The nanobody covered a face of a MoaD family protein from Eubacteriales Family XIII. Incertae Sedis where hydrophobic strands run between charged side chains, bordered by a helix and loops.

Target sequence: MKIKYFAYYRQDTGRKSEELDLAPLTVLELLRYLGQRYGKRFSDRILYRGGEDINHQVIVLLNGRNIDFLQGNETIVQREDEVLLFPRIAGG

Starting nanobody: EVQLVESGGGQVETGGSLRLSCQASGSDVSIDDWAWFRQRPGKEREFVATIDESGEDITYGSSVKGRFTISRDNAKSTVYLQMNSLKPEDTAVYYCYADWDYPFSWGQGTQVTVSS

This is the structural model for those sequences.
């Protein structure tokens, strides 16, 4: 699966993108994995309540679809999928 | 400091086409990634498209795939959004986004209105 980081998520991870060789998992499980991988600053931006939920300040796209229109946290990411992470940014 | 200036918005009939542009100006920076977002009336901001520095790694939002084309001109520090087969639900303020290494910026938006 390919992960792309945008805006200040690039500073948090030090990456524009990465390829992960993981078995299919939920978006929530994927974000927990990434939070552990890159540390507390990133984890706090993408997760809520110690990783029990996705932080609503992150926009998560699965193959160009916002997971809010799929199964949310429980949306399954396949090995060949692409995940984009954008922060919600107020207009301007 | 880098400013993003959108242009090309306006009114068009259903089935019509528009081409949006966004140009980075101010500093002579090399933009890494461009993206377009839009905000429809009463809705949250929605992803439209993104294009990488090479122009080869492109992703479209599912609602626009097949109708919209993102492209870039690195010599002009400009991104484009060609919007074809426009529908009333494409009515929104369209925002460009750019980053270069770690800094990033948003444009102020351009209105697109698609009439029936």
């Amino acid at each position: 699966m390919k992960i792309k980081y945008f805006a200040y998520y690039r500073q948090d991870t030090g990456r524009k993108s990465e390829e992960l060789d993981l078995a299919p998992l939920t978006v929530l499980e994927l974000l927990r994995y990434l939070g552990q991988r890159y540390g507390k600053r990133f984890s706090d931006r993408i997760l809520y309540r110690g990783g029990e939920d996705i932080n609503h300040q992150v926009i998560v796209l699965l193959n160009g679809r916002n997971i809010d229109f799929l199964q949310g946290n429980e949306t399954i990411v396949q090995r060949e999928d692409e995940v984009l992470l954008f922060p919600r940014i107020a207009g301007g | 400091e880098v400013q993003l200036v959108e242009s090309g918005g306006g009114q068009v009939e259903t089935g019509g086409s528009l081409r949006l542009s966004c140009q980075a100006s101010g500093s002579d920076v090399s933009i890494d990634d461009w993206a377009w977002f839009r905000q429809r009336p009463g809705k949250e901001r929605e992803f439209v498209a993104t294009i990488d520095e090479s122009g080869e790694d492109i992703t479209y939002g599912s609602s626009v795939k097949g109708r919209f084309t993102i492209s870039r001109d690195n010599a002009k520090s400009t991104v484009y959004l060609q919007m074809n087969s426009l529908k009333p639900e494409d009515t929104a303020v369209y925002y460009c986004y750019a980053d270069w290494d770690y800094p990033f910026s948003w444009g102020q938006g351009t209105q697109v209105t698609v009439s029936s």

Numbering is sequential along each chain, without an antibody scheme. All structures and outcomes came from computational prediction and comparison of the modelled interfaces; nothing was measured.

The target's Phe6, Leu61, Leu84 and Phe86 formed the hydrophobic centre, covered by the binder's Ala35, Phe37, Phe47, Thr50, Thr59 and Tyr97. The target's Lys2, Lys4, Arg10 and Lys16 paired with binder aspartates, while CDR3 lay along Ala7, Tyr8, Arg10 and Gln11. Each trial modified the best design so far, called the parent.

## Trial 1

The status of Tyr97 to Asp, Asp99 to Ser and Phe104 to Tyr, all in CDR3: predicted affinity fell far below the parent's. Tyr97 had rested on the target's Phe6 and Ala7, Asp99 had paired with Arg10, and Phe104 had covered Ala7 and Tyr8. The variant could not be placed reliably, but making hydrophobic contacts more polar while removing a salt bridge was plausibly costly.

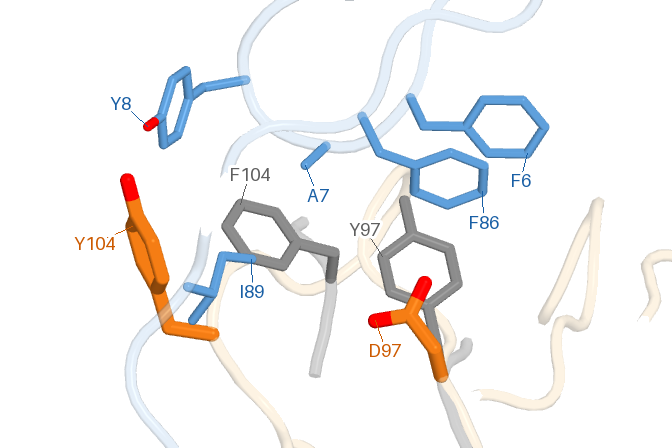
Phe104 to Tyr and Tyr97 to Asp overlaid on the parent's pose near Phe6, Ala7 and Tyr8, with old side chains gray, new ones orange and target residues blue. Each close-up shows one of several predicted models, with close polar atoms joined by dashes; the description keeps to bonds found in a majority of the models.

## Trial 2

The short version for Asp33 to Met, Asp99 to Val and Phe104 to Leu: likely much worse binding. Both aspartates, in CDR1 and CDR3 respectively, had formed salt bridges with the target's Arg10, which neither replacement could do. Leucine also offered Ala7 and Tyr8 less surface. No dependable pose emerged to test these explanations.

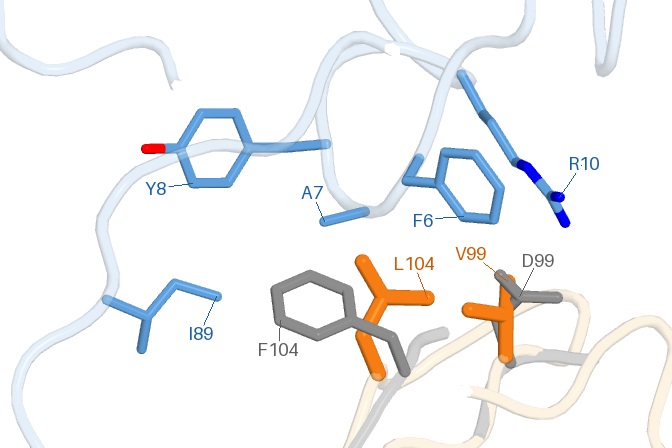
Phe104 to Leu and Asp99 to Val overlaid on the parent's pose beside the target's Ala7, Tyr8 and Arg10.

## Trial 3

Changing Asp33 to Glu and Tyr97 to Arg seemed to hurt predicted binding badly. Glutamate kept the charge facing the target's Arg10 but lengthened its reach, while arginine replaced the ring on Phe6 and Ala7 with a positive charge on an already basic face. Either could have been responsible, and the variant's placement was uncertain.

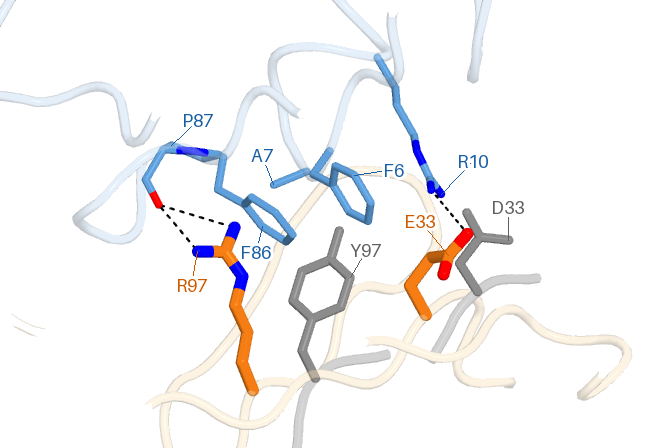
Tyr97 to Arg and Asp33 to Glu with the target's Phe6, Arg10 and Phe86.

## Trial 4

With Asp52 to Met and Tyr102 to Gly, the modelled interaction benefited. In CDR2, Asp52 had made no lasting contact, whereas methionine lay against the target's Lys4 and Phe6, suiting both the lysine's hydrocarbon stem and the ring. Gly102 gave up tyrosine's contacts with Arg10 and Gln11 but formed a main-chain hydrogen bond with Tyr8. The binder's Glu53 also gained a salt bridge to Lys16, although Asp57 lost its bridge to Lys2. Both changes were carried forward, their shares unresolved.

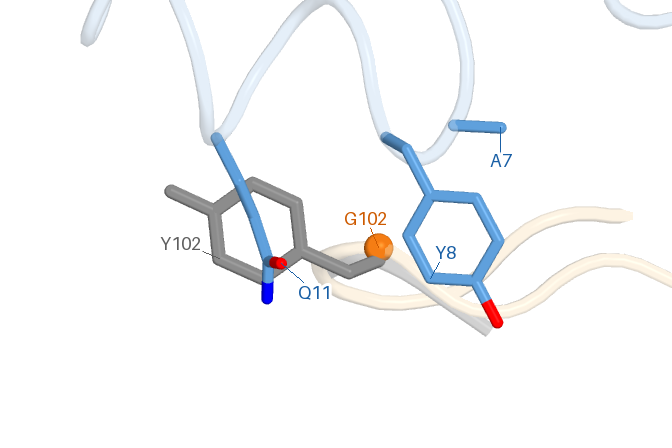
Tyr102 to Gly beside the target's Ala7, Tyr8 and Gln11, with the old binder overlaid on the new pose.

## Trial 5

Due to Trp34 to Met, Gly102 to Tyr and Phe104 to Tyr, the predicted interaction was severely undermined. The restored Tyr102 reached the target's Arg10 and Gly14 but lost the main-chain bond to Tyr8. Tyr104 kept Ala7 and Tyr8 while losing the Pro87 contact that Phe104 had by then acquired. Neither residue at CDR1 position 34 made steady target contact, though removing tryptophan might have disturbed the nanobody's own core.

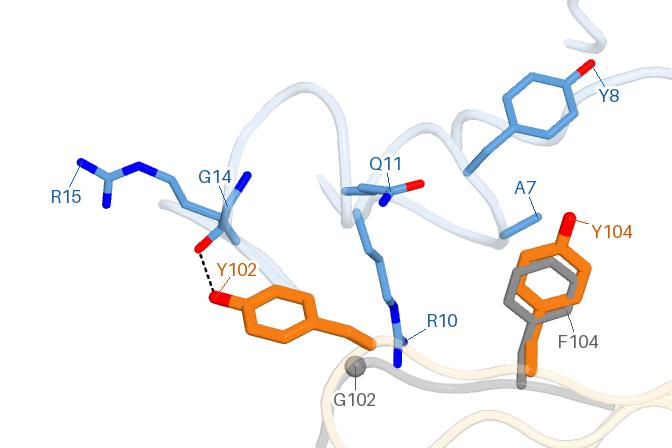
Phe104 to Tyr and Gly102 to Tyr near the target's Tyr8, Arg10 and Gly14, with the old binder overlaid on the new pose.

## Trial 6

With Glu53 to Asp, Ser54 to Gly and Tyr97 to Trp applied, binding was presumably enhanced. The parent's Tyr97 had touched the target's Phe86 and Pro87; tryptophan spanned Phe6 and Phe86, a plausible advantage for its broader ring. In CDR2, Asp53 kept the salt bridge to Lys16, and neither residue at 54 engaged the target. The binder's Met52 now also reached Lys16, and Asp57 regained Lys2. All three changes entered the parent.

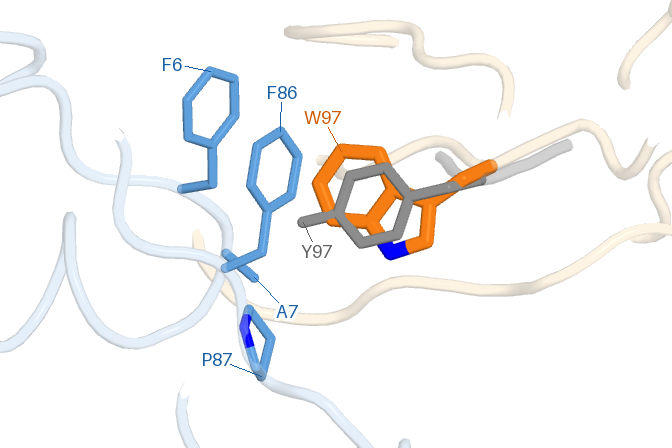
Tyr97 to Trp among the target's Phe6, Ala7, Phe86 and Pro87.

## Trial 7

For Asp33 to Trp, Asp57 to Trp and Asp101 to Phe, predicted affinity was greatly diminished. Asp33 had paired with the target's Arg10, Asp57 in CDR2 with Lys2 and Lys4, and Asp101 in CDR3 had made a backbone hydrogen bond to Gln11. Bulky neutral rings could not replace the salt bridges, which may explain why no credible complex was found.

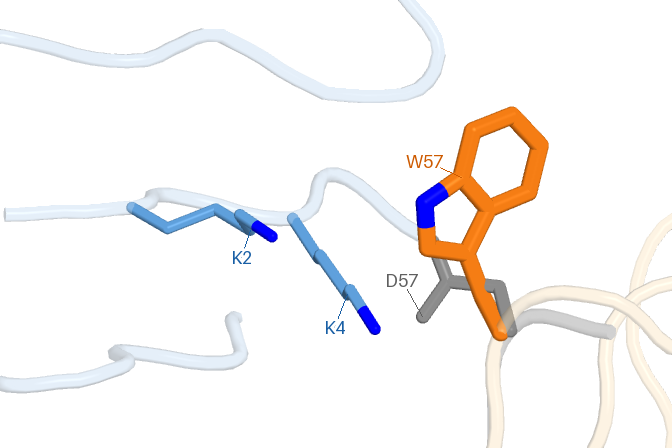
Asp57 to Trp beside the target's Lys2 and Lys4.

## Trial 8

In short, Thr59 to Leu, Gly102 to Tyr and Phe104 to Val likely made binding much worse. In CDR2, Leu59 touched the target's Gly64 and Leu84 but lacked threonine's hydrogen bonds to Lys4 and Glu82. Tyr102 again traded the Tyr8 main-chain bond for side-chain contacts. Phe104 had reached Ala7, Tyr8, Pro87, Ile89 and Ala90, whereas valine met only Ala7. The whole binder shifted, making blame harder to assign.

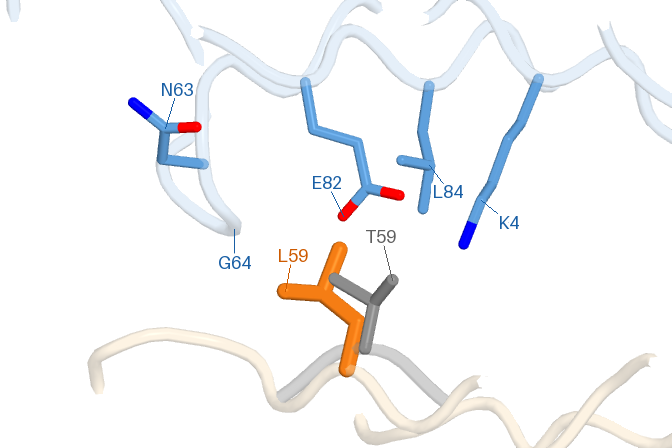
Thr59 to Leu near the target's Lys4, Gly64, Glu82 and Leu84.

## Trial 9

Reverting Met52 to Asp, Asp53 to Glu and Trp97 to Tyr seemed to hurt in the model. Asp52 lost methionine's contacts with the target's Lys4, Phe6 and Lys16, and Tyr97 exchanged Phe6 for Pro87 while keeping Phe86. Glu53 preserved the Lys16 salt bridge, and the binder's Asp99 regained one with Arg10. Poorer coverage of Phe6 was therefore a reasonable suspect.

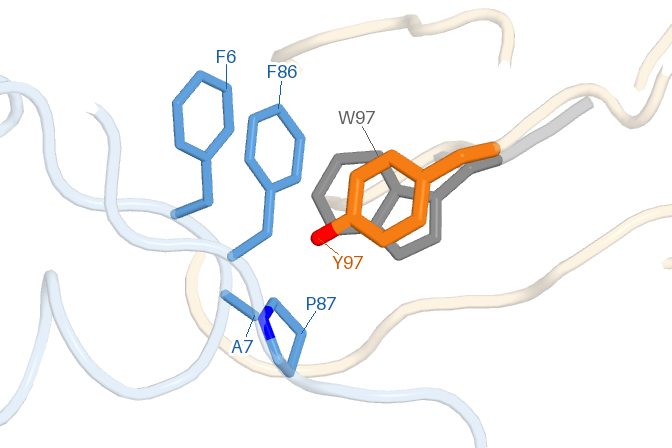
Trp97 to Tyr with the target's Phe6, Phe86 and Pro87.

## Trial 10

After Asp53 to Tyr, Asp101 to Asn and Gly102 to Ala, the predicted interaction was essentially unaffected. Tyr53 only grazed the target's Lys16, losing the salt bridge, and Asn101 lost the bond to Gln11. Ala102, however, kept the Tyr8 main-chain bond and added contacts with Tyr8 and Gln11, while the binder's Asp32 paired with Arg10. Gains and losses may have cancelled. The parent stayed.

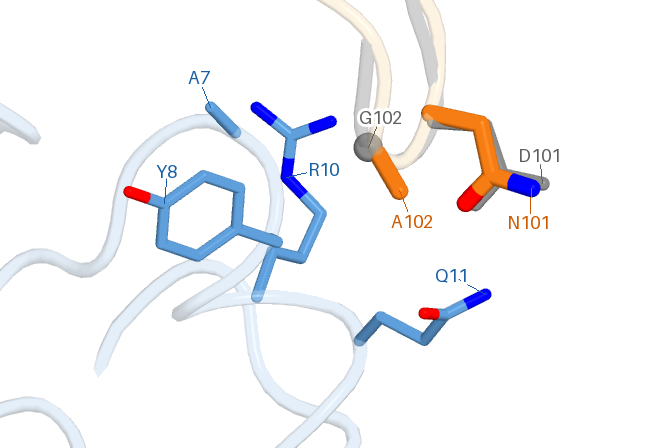
Gly102 to Ala and Asp101 to Asn along the target's Tyr8, Arg10 and Gln11.

## Trial 11

Owing to Pro103 to Arg, the modelled interaction was reinforced. This CDR3 proline had made no steady contact, and arginine merely brushed the target's Ala7, while the binder's Thr50 lost contact with Phe6. The contacts did not explain the gain, though removing proline's backbone constraint may have helped the loop settle. Arg103 was carried forward.

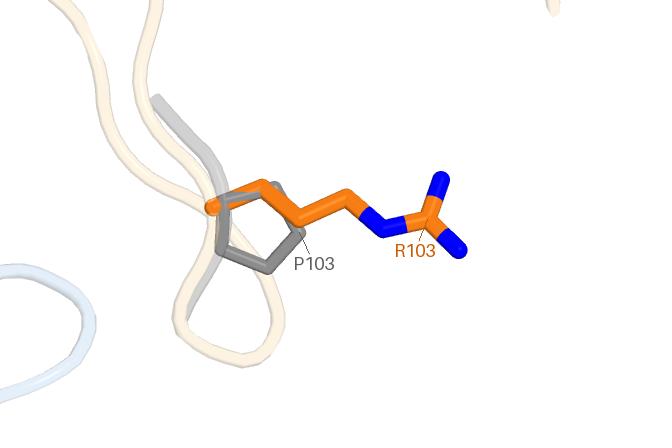
Pro103 to Arg, with no target residue near enough to be drawn.

## Trial 12

With Ala35 to Ile, Asp57 to Lys and Asp101 to Glu, binding was presumably much reduced. Lys57 abandoned the salt bridges to the target's Lys2 and Lys4 and brought a like charge toward them. Glu101 lost the hydrogen bond to Gln11. Ile35, in CDR1, added Phe6 to its Phe86 contact, but the binder's Thr50 and Trp97 both lost Phe86, suggesting crowding.

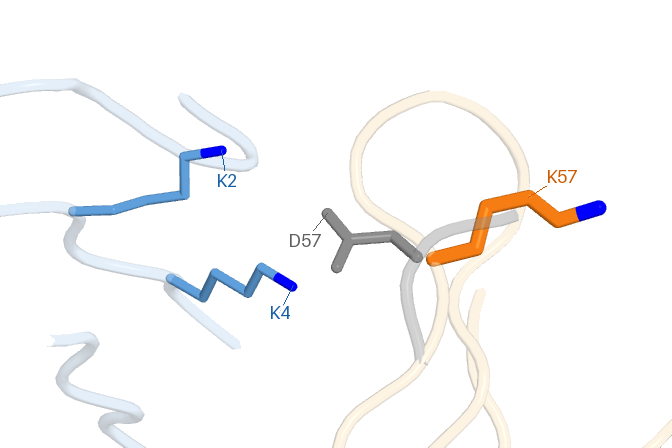
Asp57 to Lys beside the target's Lys2 and Lys4.

## Trial 13

As for Asp33 to Tyr, Thr50 to Asp and Asp99 to Asn, predicted affinity dropped steeply. Tyrosine removed the charge paired with the target's Arg10, and Asp50, in CDR2, put a carboxylate where threonine had touched hydrophobic Phe86. Asn99 could in principle have kept aspartate's hydrogen bond to the Ala7 backbone, but the modelled pose was too uncertain to tell.

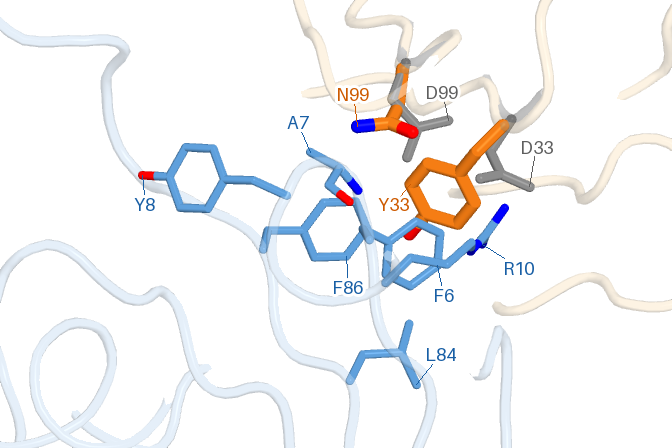
Asp33 to Tyr and Asp99 to Asn overlaid on the parent's pose near the target's Phe6, Ala7 and Arg10.

## Trial 14

The short version for Gly102 to Asp: likely worse binding. Aspartate touched the target's Tyr8 and Gln11, but the main-chain bond to Tyr8 disappeared, as did the neighbouring Asp101's bond to Gln11. A new salt bridge between the binder's Asp32 and Arg10 did not compensate. Since glycine and alanine had kept the Tyr8 bond and tyrosine had not, close backbone approach probably required a very small residue.

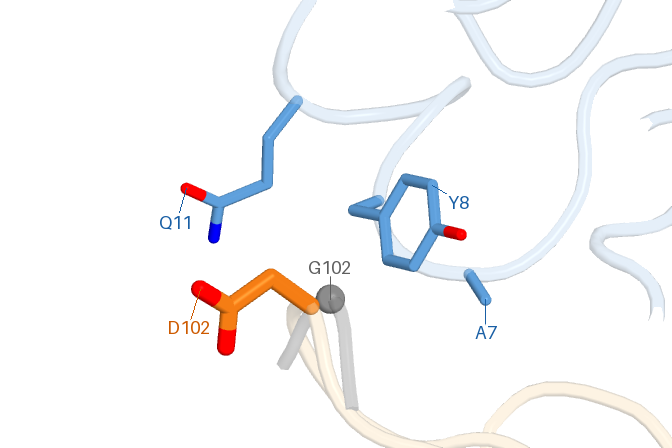
Gly102 to Asp against the target's Ala7, Tyr8 and Gln11.

## Trial 15

The Asp101 to Asn change seemed to do next to nothing to predicted binding. The similarly shaped asparagine preserved the backbone hydrogen bond to the target's Gln11, suggesting that the charge here mattered little. The parent kept Asp101.

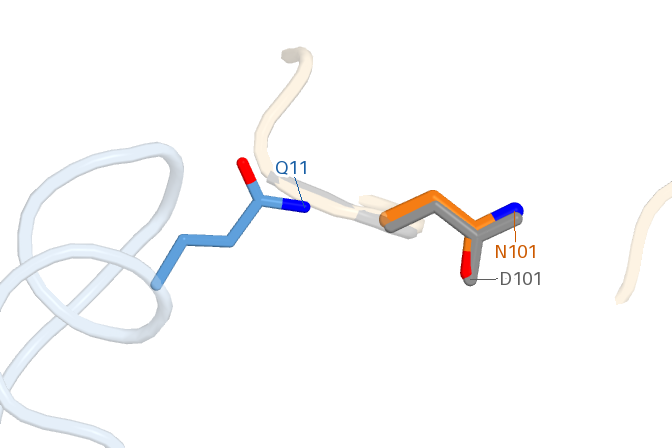
Asp101 to Asn next to the target's Gln11.

## Trial 16

In the Thr59 to Glu variant, the modelled interaction suffered greatly. Threonine had hydrogen-bonded to both Lys4 and Glu82 of the target. Glutamate formed a salt bridge with Lys4 and still touched Leu84, but sat close to the like charge of Glu82. The binder's Asp57 also lost Lys2, and Met52 lost Lys16. Repulsion and extra length probably outweighed the new ion pair.

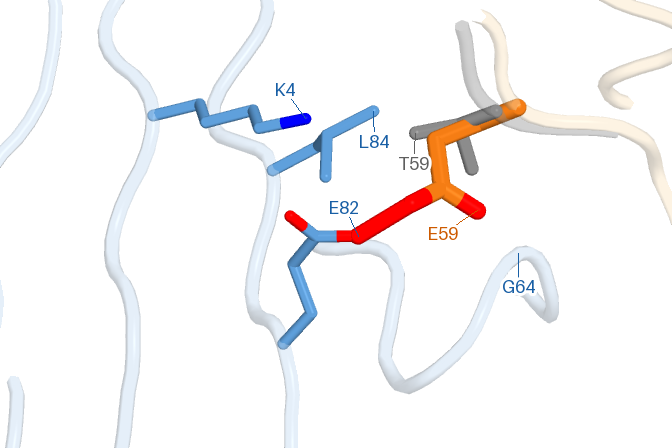
Thr59 to Glu among the target's Lys4, Glu82 and Leu84.

## Trial 17

Due to Ala35 to Ile and Thr59 to Tyr, predicted binding was badly undermined. Ile35 touched the target's Phe6 in place of Phe86. Tyr59 retained the Glu82 hydrogen bond and Leu84 contact but lost the bond to Lys4, and the binder's Asp57 again lost Lys2. Both replacements may have been too large for their sites.

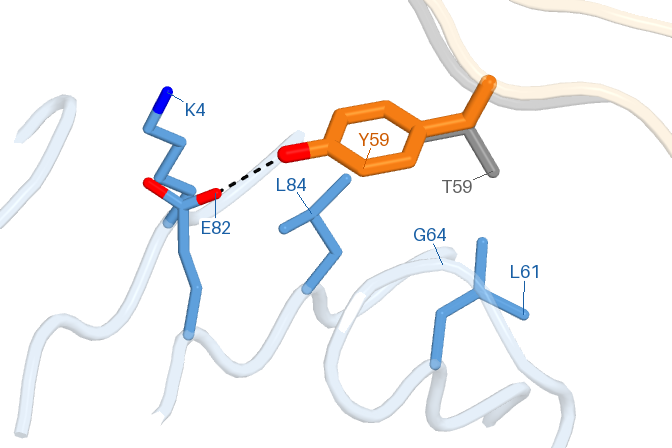
Thr59 to Tyr near the target's Lys4, Glu82 and Leu84, with the old binder overlaid on the new pose.

## What the predictions favor

The best design came from trial 11 and carried Met52, Asp53, Gly54, Trp97, Gly102 and Arg103. Its interface was modelled with confidence, and it was predicted to bind far better than the start.

Final nanobody: EVQLVESGGGQVETGGSLRLSCQASGSDVSIDDWAWFRQRPGKEREFVATIMDGGEDITYGSSVKGRFTISRDNAKSTVYLQMNSLKPEDTAVYYCWADWDGRFSWGQGTQVTVSS

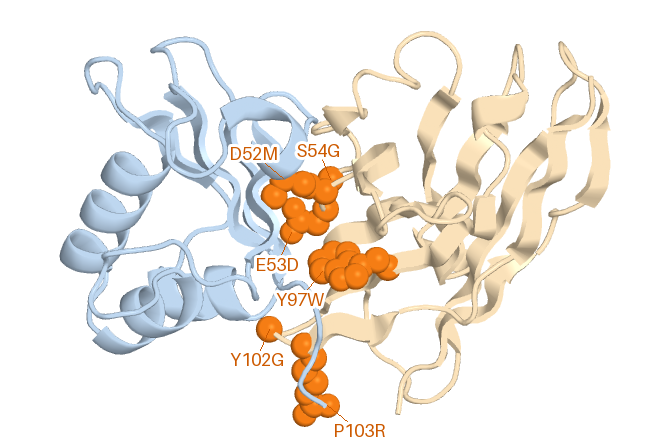
The final complex, with the target pale blue, the binder pale orange and side chains differing from the start as orange spheres.

The predictions favored hydrophobic cover over the target's Phe6 and Phe86, with Met52 and Trp97 joining the binder's Phe37, Phe47 and Thr50 and a small Ala35. Phe104 covered Ala7, Tyr8, Pro87 and Ile89. Around this centre, they favored Asp33 facing Arg10 and Asp57 facing Lys2 and Lys4, while the bridge from Asp53 to Lys16 looked more dispensable. Every variant replacing Asp33, Ala35, Asp57, Asp99 or Phe104 fared poorly, although none of those changes was tested alone.

Position 59 appeared to need a short, neutral hydroxyl able to bond with both Lys4 and Glu82. Position 102 suited glycine or perhaps alanine, letting the backbone meet Tyr8; 101 accepted aspartate or asparagine; and 103 preferred arginine to proline for unclear reasons. The models argued against charge on the aromatic centre, like charges facing Glu82 or the target's lysines, and extra bulk where a small residue already fitted.